# Designing a minibinder against a DUF2505 protein

The target is a DUF2505 domain-containing protein from Pseudonocardia.

Target sequence: MPTPLRLDEIFPLPPDAAVARLLDRDLYADRLAAVGGPGAGLVAFEREGDRLRVVLRQGVPAGALPASVRRFLAGALVLEREERWRIADERADGEFTLSASGAPAGAAGTLTIGADPAGSALHIDGEVEVRVPLLGAAIEAVVAERALALMTEEMRWTAERLGG

Starting minibinder sequence: PFHGPAADKVLSEEQRERIARRFRETGSVEAAQELIAELFIENMRRALGPDYDEDDELTRSSMRLVLNLLFIDFREWAAEVRRQ

Co-folded model of the target and the binder:
């Protein structure tokens, strides 16, 4: 049963400024360098008209693996996030996926940037799903907790950068 | 005792105490993580019985996920212990 993943952030910027500054290649790159972890990188930032595709990779804190588990972990655990946006002057609507290569876990949902009485807002609304035998629901809650913590840290960094 | 979000859900209190003792006695992250892996693999073998198959891709990817979460828990816990 999927676990909800929801985050809302309000910015004291007009919505047209928020769209322009949030959907900027340098902001994505700087955020990855600051909070994305080892090996993080911006794989794609492709804009065609009112559409934007962003693909990023985030580091996984794996460290050296004990010999006893190396047979399970022959492939690297790679986190990949893809966002697809439709952009207007004062609003953007997107979809995202987060996947972990070599693990039975992922997340997907929607993103919106738009007006708010206090300026502008970013809303994230999605779900985490984990497919581990017997332990799925328990591990899904842990994965969701860590994903939310990461997104919260990203949003805090972003808010400081944009409104500081 | 060793604790964390994944550890609390997939390892018994006795197992977590054994891991903490192994780290205390050896000072080795690697030795403690080896024990974590051994204990979690034993738990899965016991729980799945004849359905446990290390060559099955879902089993392998599930072990990869949970072991990574446990290793994150351990590193955070070990860092906290060293500050004390």
């Amino acid at each position: 049963m999927p676990t909800p993943l929801r985050l809302d952030e309000i910015f004291p910027l007009p919505p047209d400024a928020a769209v322009a500054r949030l959907l900027d290649r340098d902001l994505y790159a700087d955020r990855l360098a600051a909070v994305g972890g080892p090996g993080a990188g911006l794989v794609a930032f492709e804009r065609e008209g009112d559409r934007l595709r962003v693909v990023l990779r985030q580091g996984v804190p794996a460290g050296a693996l004990p010999a006893s588990v190396r047979r399970f972990l022959a492939g690297a655990l790679v986190l990949e996030r893809e966002e697809r946006w439709r952009i207007a002057d004062e609003r953007a609507d997107g979809e995202f996926t987060l996947s972990a290569s070599g693990a039975p876990a992922g997340a997907a949902g929607t993103l919106t940037i738009g007006a708010d009485p206090a300026g502008s807002a970013l809303h994230i609304d999605g779900e985490v799903e984990v497919r581990v035998p017997l332990l799925g629901a328990a591990i899904e809650a842990v994965v969701a907790e860590r994903a939310l913590a990461l997104m919260t840290e990203e949003m805090r960094w972003t808010a400081e950068r944009l409104g500081g | 005792p060793f604790h964390g979000p994944a550890a609390d859900k997939v390892l018994s209190e006795e197992q977590r105490e054994r891991i903490a003792r192994r780290f205390r006695e050896t000072g080795s992250v690697e030795a403690a993580q080896e024990l974590i892996a051994e204990l979690f693999i034993e738990n899965m073998r016991r729980a799945l019985g004849p359905d446990y198959d290390e060559d099955d891709e879902l089993t392998r990817s599930s072990m990869r996920l949970v072991l990574n979460l446990l290793f994150i828990d351990f590193r955070e816990w070990a860092a906290e212990v060293r500050r004390q």

Nothing here is measured in a lab: every structure is predicted, and each effect is judged from the modelled interface.

## Round 1: S61V/E76L

Both replacements lie in the binder's fourth helix, where S61 rests against target A103 and E76 forms a salt bridge with target R146.

Computed binding goes down sharply, so the starting design remains the parent. The variant cannot be placed reliably on the target, leaving its contacts unknown. Leucine cannot make the salt bridge, and branched valine may crowd the target loop, but either replacement could be responsible.

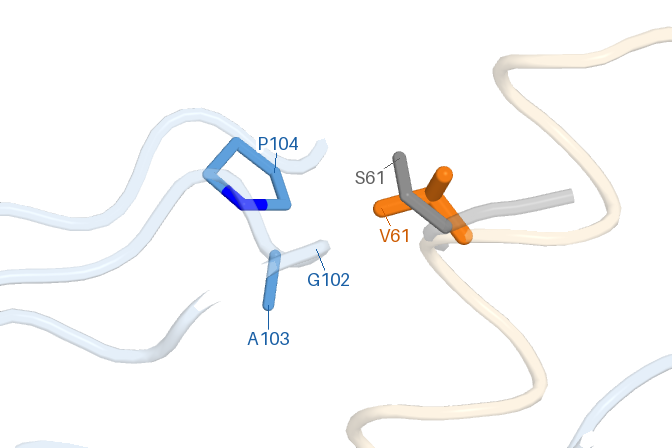
S61V beside target G102, A103 and P104, with the old side chain in gray, the new one in orange and target residues in blue. The close-ups each come from a single predicted structure, whose polar contacts are dashed; the text goes by what most predictions agree on, which may be fewer bonds.

## Round 2: Q33E/L58I

Binder Q33, in helix 3, only grazes target A64 and P66. Binder L58, in helix 4, lies against target P104 and P133.

The variant is expected to be a much weaker binder. E33 keeps the same light touch, but I58 has no stable partner, and binder L65 loses target I139. Isoleucine branches closer to the backbone than leucine and may fit the prolines poorly, although the added charge could also matter.

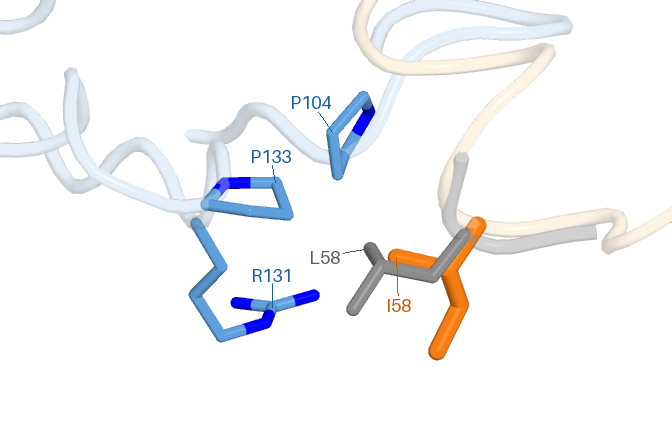
L58I with target P104, R131 and P133.

## Round 3: A47F

In the binder's third helix, A47 makes marginal contact with target L134.

With phenylalanine here, computed binding goes down. The ring does settle against target L134, but binder F40 loses its contact with target L135. One hydrophobic contact seems to come at the expense of a more useful one.

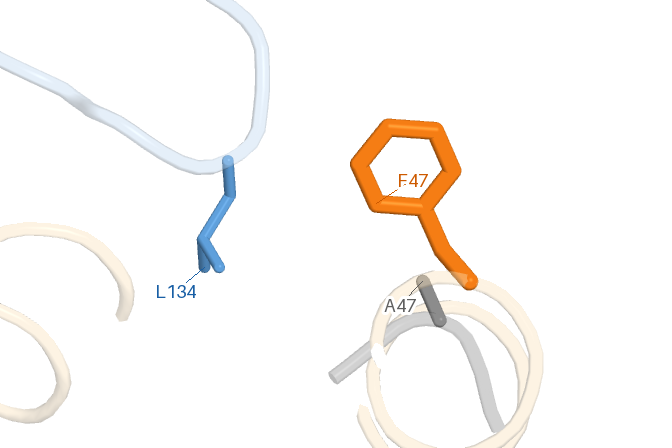
A47F next to target L134.

## Round 4: R45D/L65V

Binder R45, in helix 3, has no consistent target partner. L65, in helix 4, nestles among target A103, P104, I139 and V143.

Computed binding falls steeply, and no dependable bound arrangement emerges. Valine is probably too short to span this hydrophobic patch between a target loop and helix. Aspartate may contribute too, since it reverses a charge and is a poor helix former.

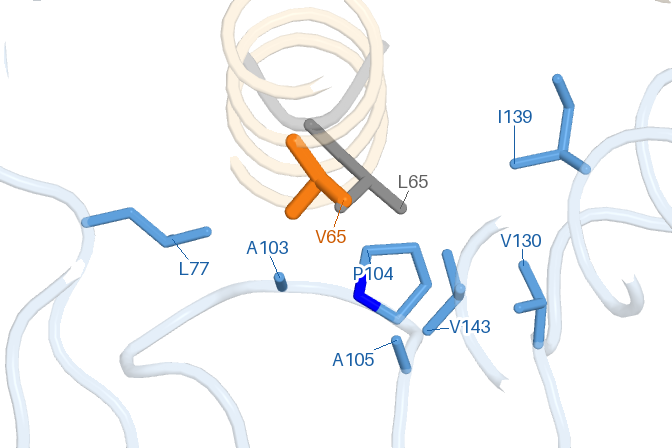
L65V among target residues including A103, P104, I139 and V143.

## Round 5: E34R/R45D

These replacements reverse two charges in binder helix 3. E34 leans on target P66, while R45 makes no lasting contact with the target.

A far weaker binder is expected, and its position on the target is uncertain. R45D has now appeared in two large losses, which casts suspicion on it without separating it from its companions.

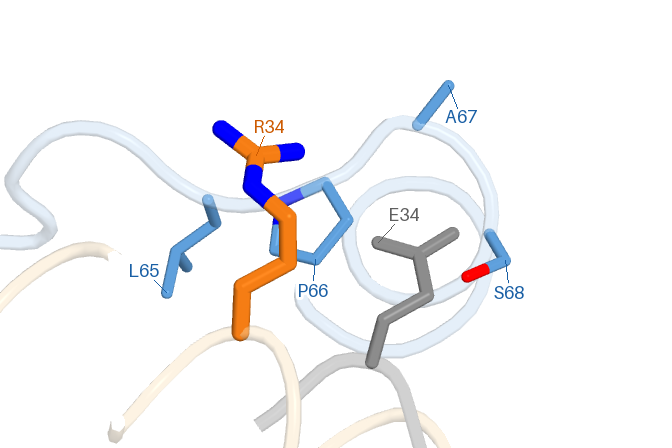
E34R beside target L65, P66, A67 and S68.

## Round 6: I41H/R45M

Binder I41, in helix 3, sits against the ring of target F72. One turn along, R45 does not engage the target.

Computed binding goes down. H41 still meets target F72 and M45 finds no partner, so the contacts do not explain the loss. Possibly the more polar histidine suits this hydrophobic surface less well.

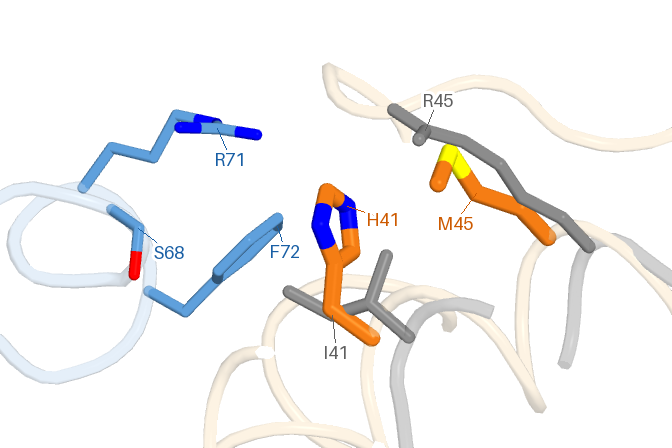
I41H/R45M with target S68, R71 and F72.

## Round 7: P5M/I72M

P5, in the binder's N-terminal loop, contacts target V142. I72, in helix 4, just brushes target P61 and R146.

Computed binding goes up, and this variant becomes the parent. M5 reaches target V142, E145 and R146, and M72 also lies against R146. Elsewhere, binder A6 gains contact with target V142, and binder R64 hydrogen-bonds to the backbone of target A74. Flexible methionines plausibly fit along the nonpolar stems of the target's charged side chains, though neither replacement can be credited alone.

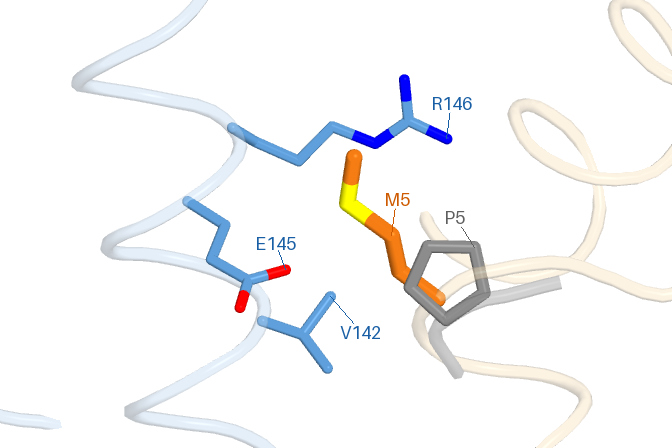
P5M with target V142, E145 and R146.

## Round 8: A37L/E54Y

Binder A37, in helix 3, lightly touches target P66 and V69. E54, in the loop between helices 3 and 4, rests on target F72.

The pair sends computed binding far below the parent's. No trustworthy complex is predicted. Both side chains grow, and leucine in particular may not fit where the binder helix passes close to the target loop.

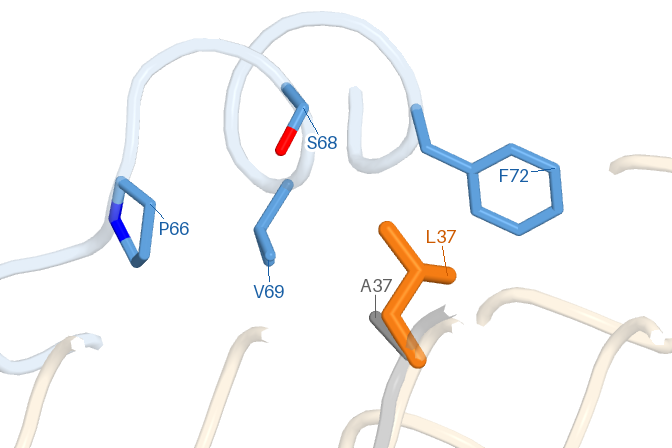
A37L near target P66, S68, V69 and F72.

## Round 9: L65Y/D73I

In binder helix 4, L65 occupies the patch formed by target A103, P104, I139 and V143, and D73 makes a salt bridge with target R146.

This design is expected to bind much more weakly, and it cannot be positioned with confidence. Tyrosine may be too large and polar for the patch, while isoleucine gives up the charge pairing. Together with round 4, this suggests a site sized for leucine, although L65 changes alongside another residue both times.

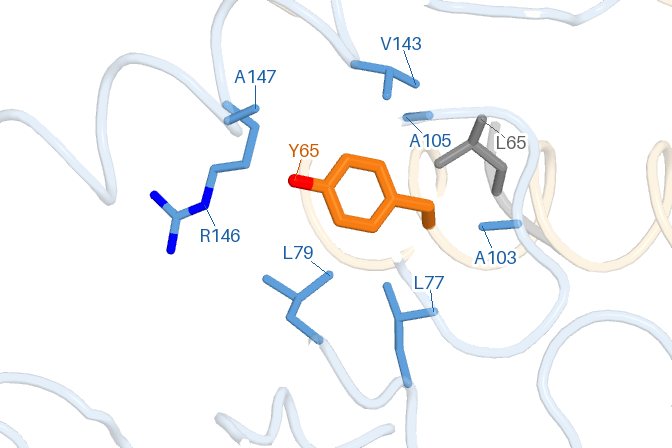
L65Y among target residues including L77, A103, V143 and R146.

## Round 10: E54Q/F71R

Binder loop residue E54 touches target F72, and binder F71, in helix 4, covers target L65 and P66.

There is a large drop in computed binding, with no reliable structure to inspect. Putting charged arginine against a hydrophobic surface is a likely cause, but removing the charge of E54 may also count.

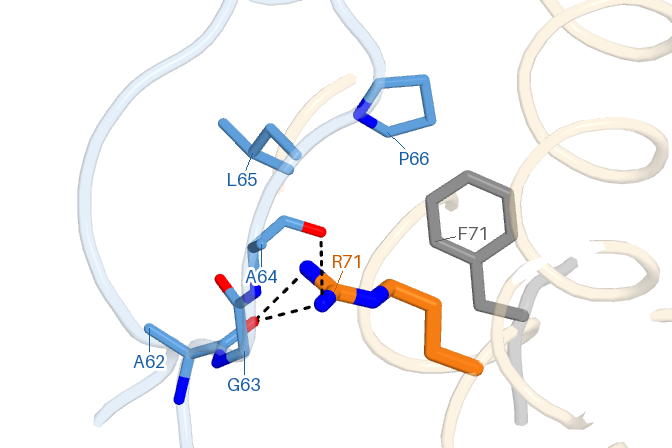
F71R beside the target loop from A62 to P66.

## Round 11: R60M/E76K

Both positions are in binder helix 4. In the current parent, R60 skims target F72 and L73, while E76 pairs with target R146.

Computed binding goes down a long way, and the bound arrangement is unresolved. Lysine would put a positive charge near target R146, presumably turning attraction into repulsion. Round 1 also removes this salt bridge, though neither round isolates its value.

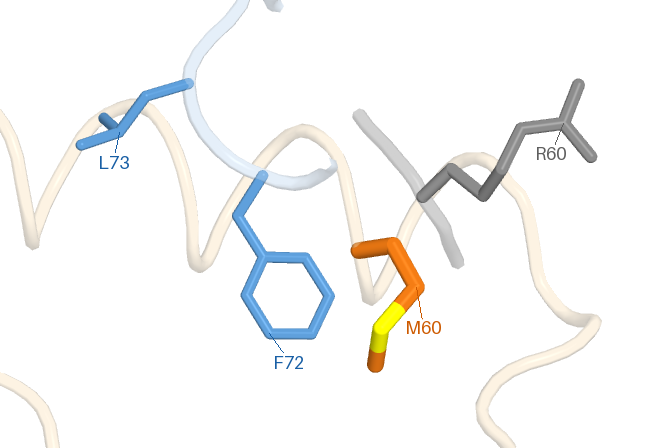
R60M with target F72 and L73.

## Round 12: A47Q

Binder A47, at the fringe of target L134 in the parent, becomes a polar glutamine.

The result is expected to be a weaker binder. Q47 holds no target residue, and contacts shift elsewhere. Binder E54 gains a salt bridge to target R71, and binder R60 and L67 meet target F72 and L73, respectively. Meanwhile, binder A6, V10 and S61 lose target V142, L135 and A103. Since phenylalanine also lowers computed binding, a small side chain here may help the whole binder seat itself.

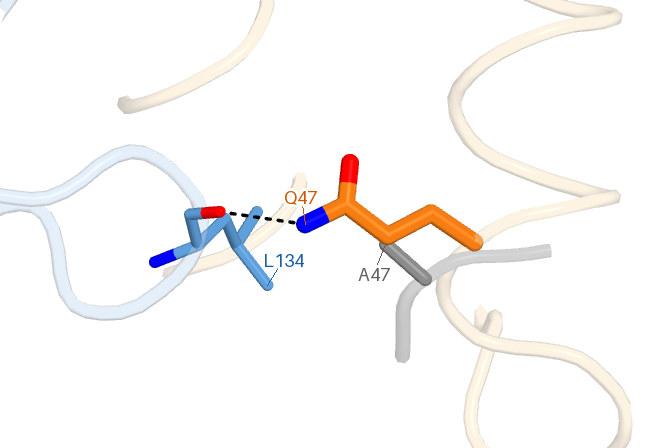
A47Q next to target L134.

## Round 13: M44Y

M44, in binder helix 3, makes only glancing contact with target P133 and L135.

Tyrosine is expected to give a stronger binder, and it is carried into the new parent. Y44 lies against target L135 and hydrogen-bonds to the backbone of target P133. As the only replacement, it earns the credit. It likely suits this loop because the ring covers a hydrophobic side chain while the hydroxyl can reach a backbone carbonyl.

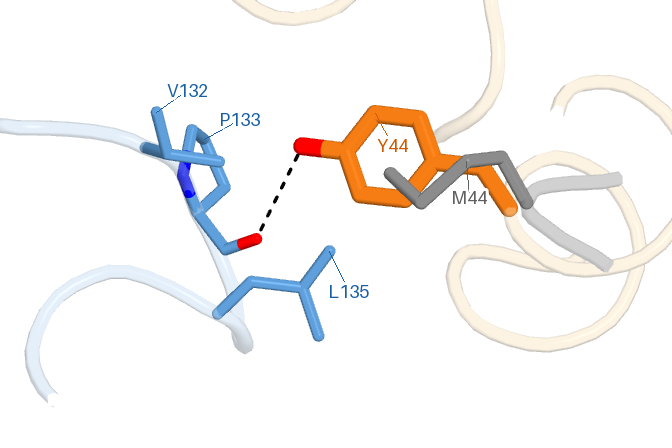
M44Y with target V132, P133 and L135.

## Round 14: E30A/N68Y

Binder E30, in helix 3, has no regular contact with the target. N68, in helix 4, touches target L77.

Computed binding rises, and both replacements join the parent. A30 remains unengaged, whereas Y68 keeps target L77 and extends to target V60 and A62. Binder R75 also gains a hydrogen bond to the backbone of target A62. Broader coverage of this nonpolar patch by the ring is the likeliest explanation, though helix-favoring alanine could help indirectly.

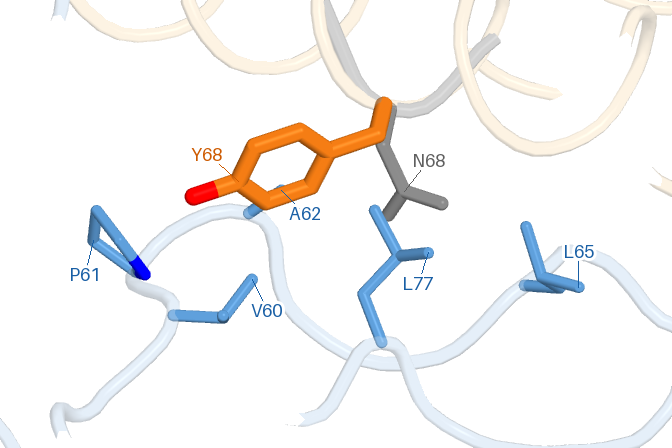
N68Y among target V60, P61, A62, L65 and L77.

## Round 15: E34I/L69A

Binder E34, in helix 3, now hydrogen-bonds to target S68 as well as touching target P66. L69, in helix 4, presses against target V142 and V143.

Relative to the parent, computed binding goes down heavily. I34 keeps target P66 but loses the hydrogen bond, and A69 only grazes target V142 and R146. Contacts also rearrange along target V69 to L73, and binder S61 loses target A103. The missing hydrogen bond and a gap left by the smaller alanine could each contribute.

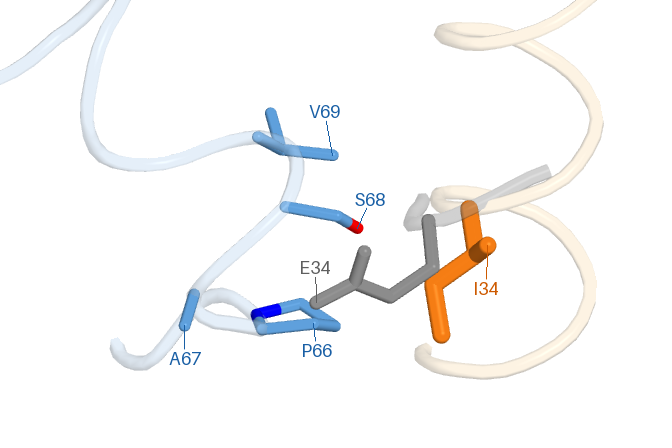
E34I beside target P66, A67, S68 and V69.

## Round 16: Q33K/F40L

In binder helix 3, Q33 faintly contacts target A62 and P66, and F40 rests on target L135.

A much weaker binder is expected, so the parent is retained. K33 gains a hydrogen bond to the backbone of target A62, and binder M63 and R75 pick up target F72 and P61. However, L40 has no stable partner, binder Y44 loses both target P133 and L135, and binder L58 loses target P104. The F40 ring may support neighboring Y44, although an effect of Q33K cannot be excluded.

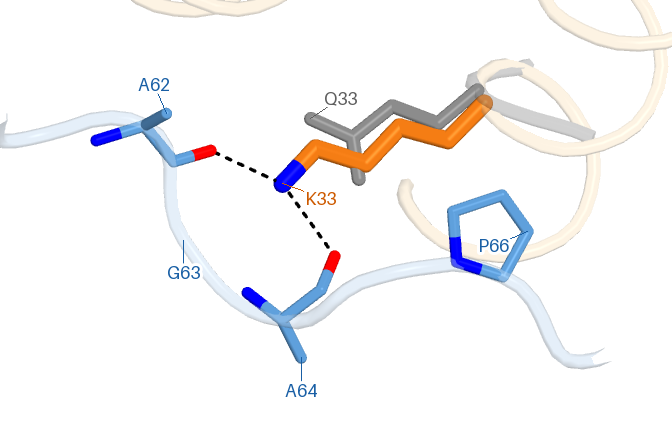
Q33K with target A62, G63, A64 and P66.

## The final design and what the target wants

The best design is the parent from round 14, carrying P5M/E30A/M44Y/N68Y/I72M. It is expected to be a much stronger binder than the starting design, and its interface is predicted with confidence.

Final sequence: PFHGMAADKVLSEEQRERIARRFRETGSVAAAQELIAELFIENYRRALGPDYDEDDELTRSSMRLVLYLLFMDFREWAAEVRRQ

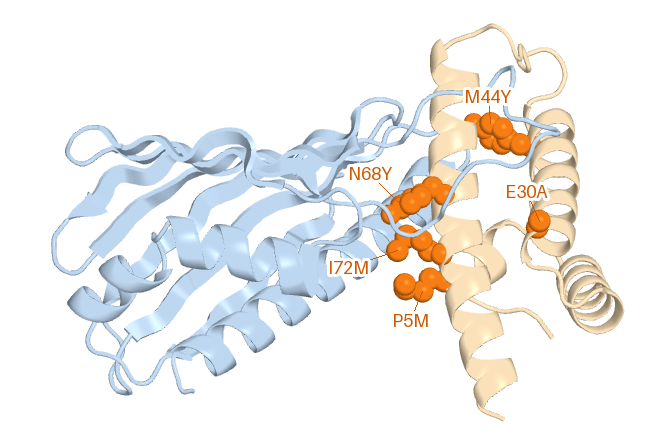
The whole final complex, with the target in pale blue, the binder in pale orange and side chains that differ from the start as orange spheres.

The predictions favor a hydrophobic face on binder helix 4. L58 meets target P104 and P133, while binder L65, V66 and L69 together cover target I139, V142 and V143. Aromatic Y68 and F71 suit the target loop from V60 to P66. Around target R146, the favored combination is acidic side chains at binder positions 73 and 76 with flexible, nonpolar methionines at 5 and 72.

On binder helix 3, the predictions favor aromatic F40 and Y44 against target L135, hydrophobic I41 against target V69, and a small residue at position 47. The target's loops also offer hydrogen bonds: binder Y44, R60, R64 and R75 engage their backbone, and binder E34 reaches target S68.

The predictions disfavor enlarging binder A47. Less certainly, because the evidence comes from paired replacements, they also argue against reshaping the binder's leucines at 58, 65 and 69, removing its acids near target R146, and giving up its rings at 40 and 71. A new contact is favored chiefly when the rest of the interface stays in place.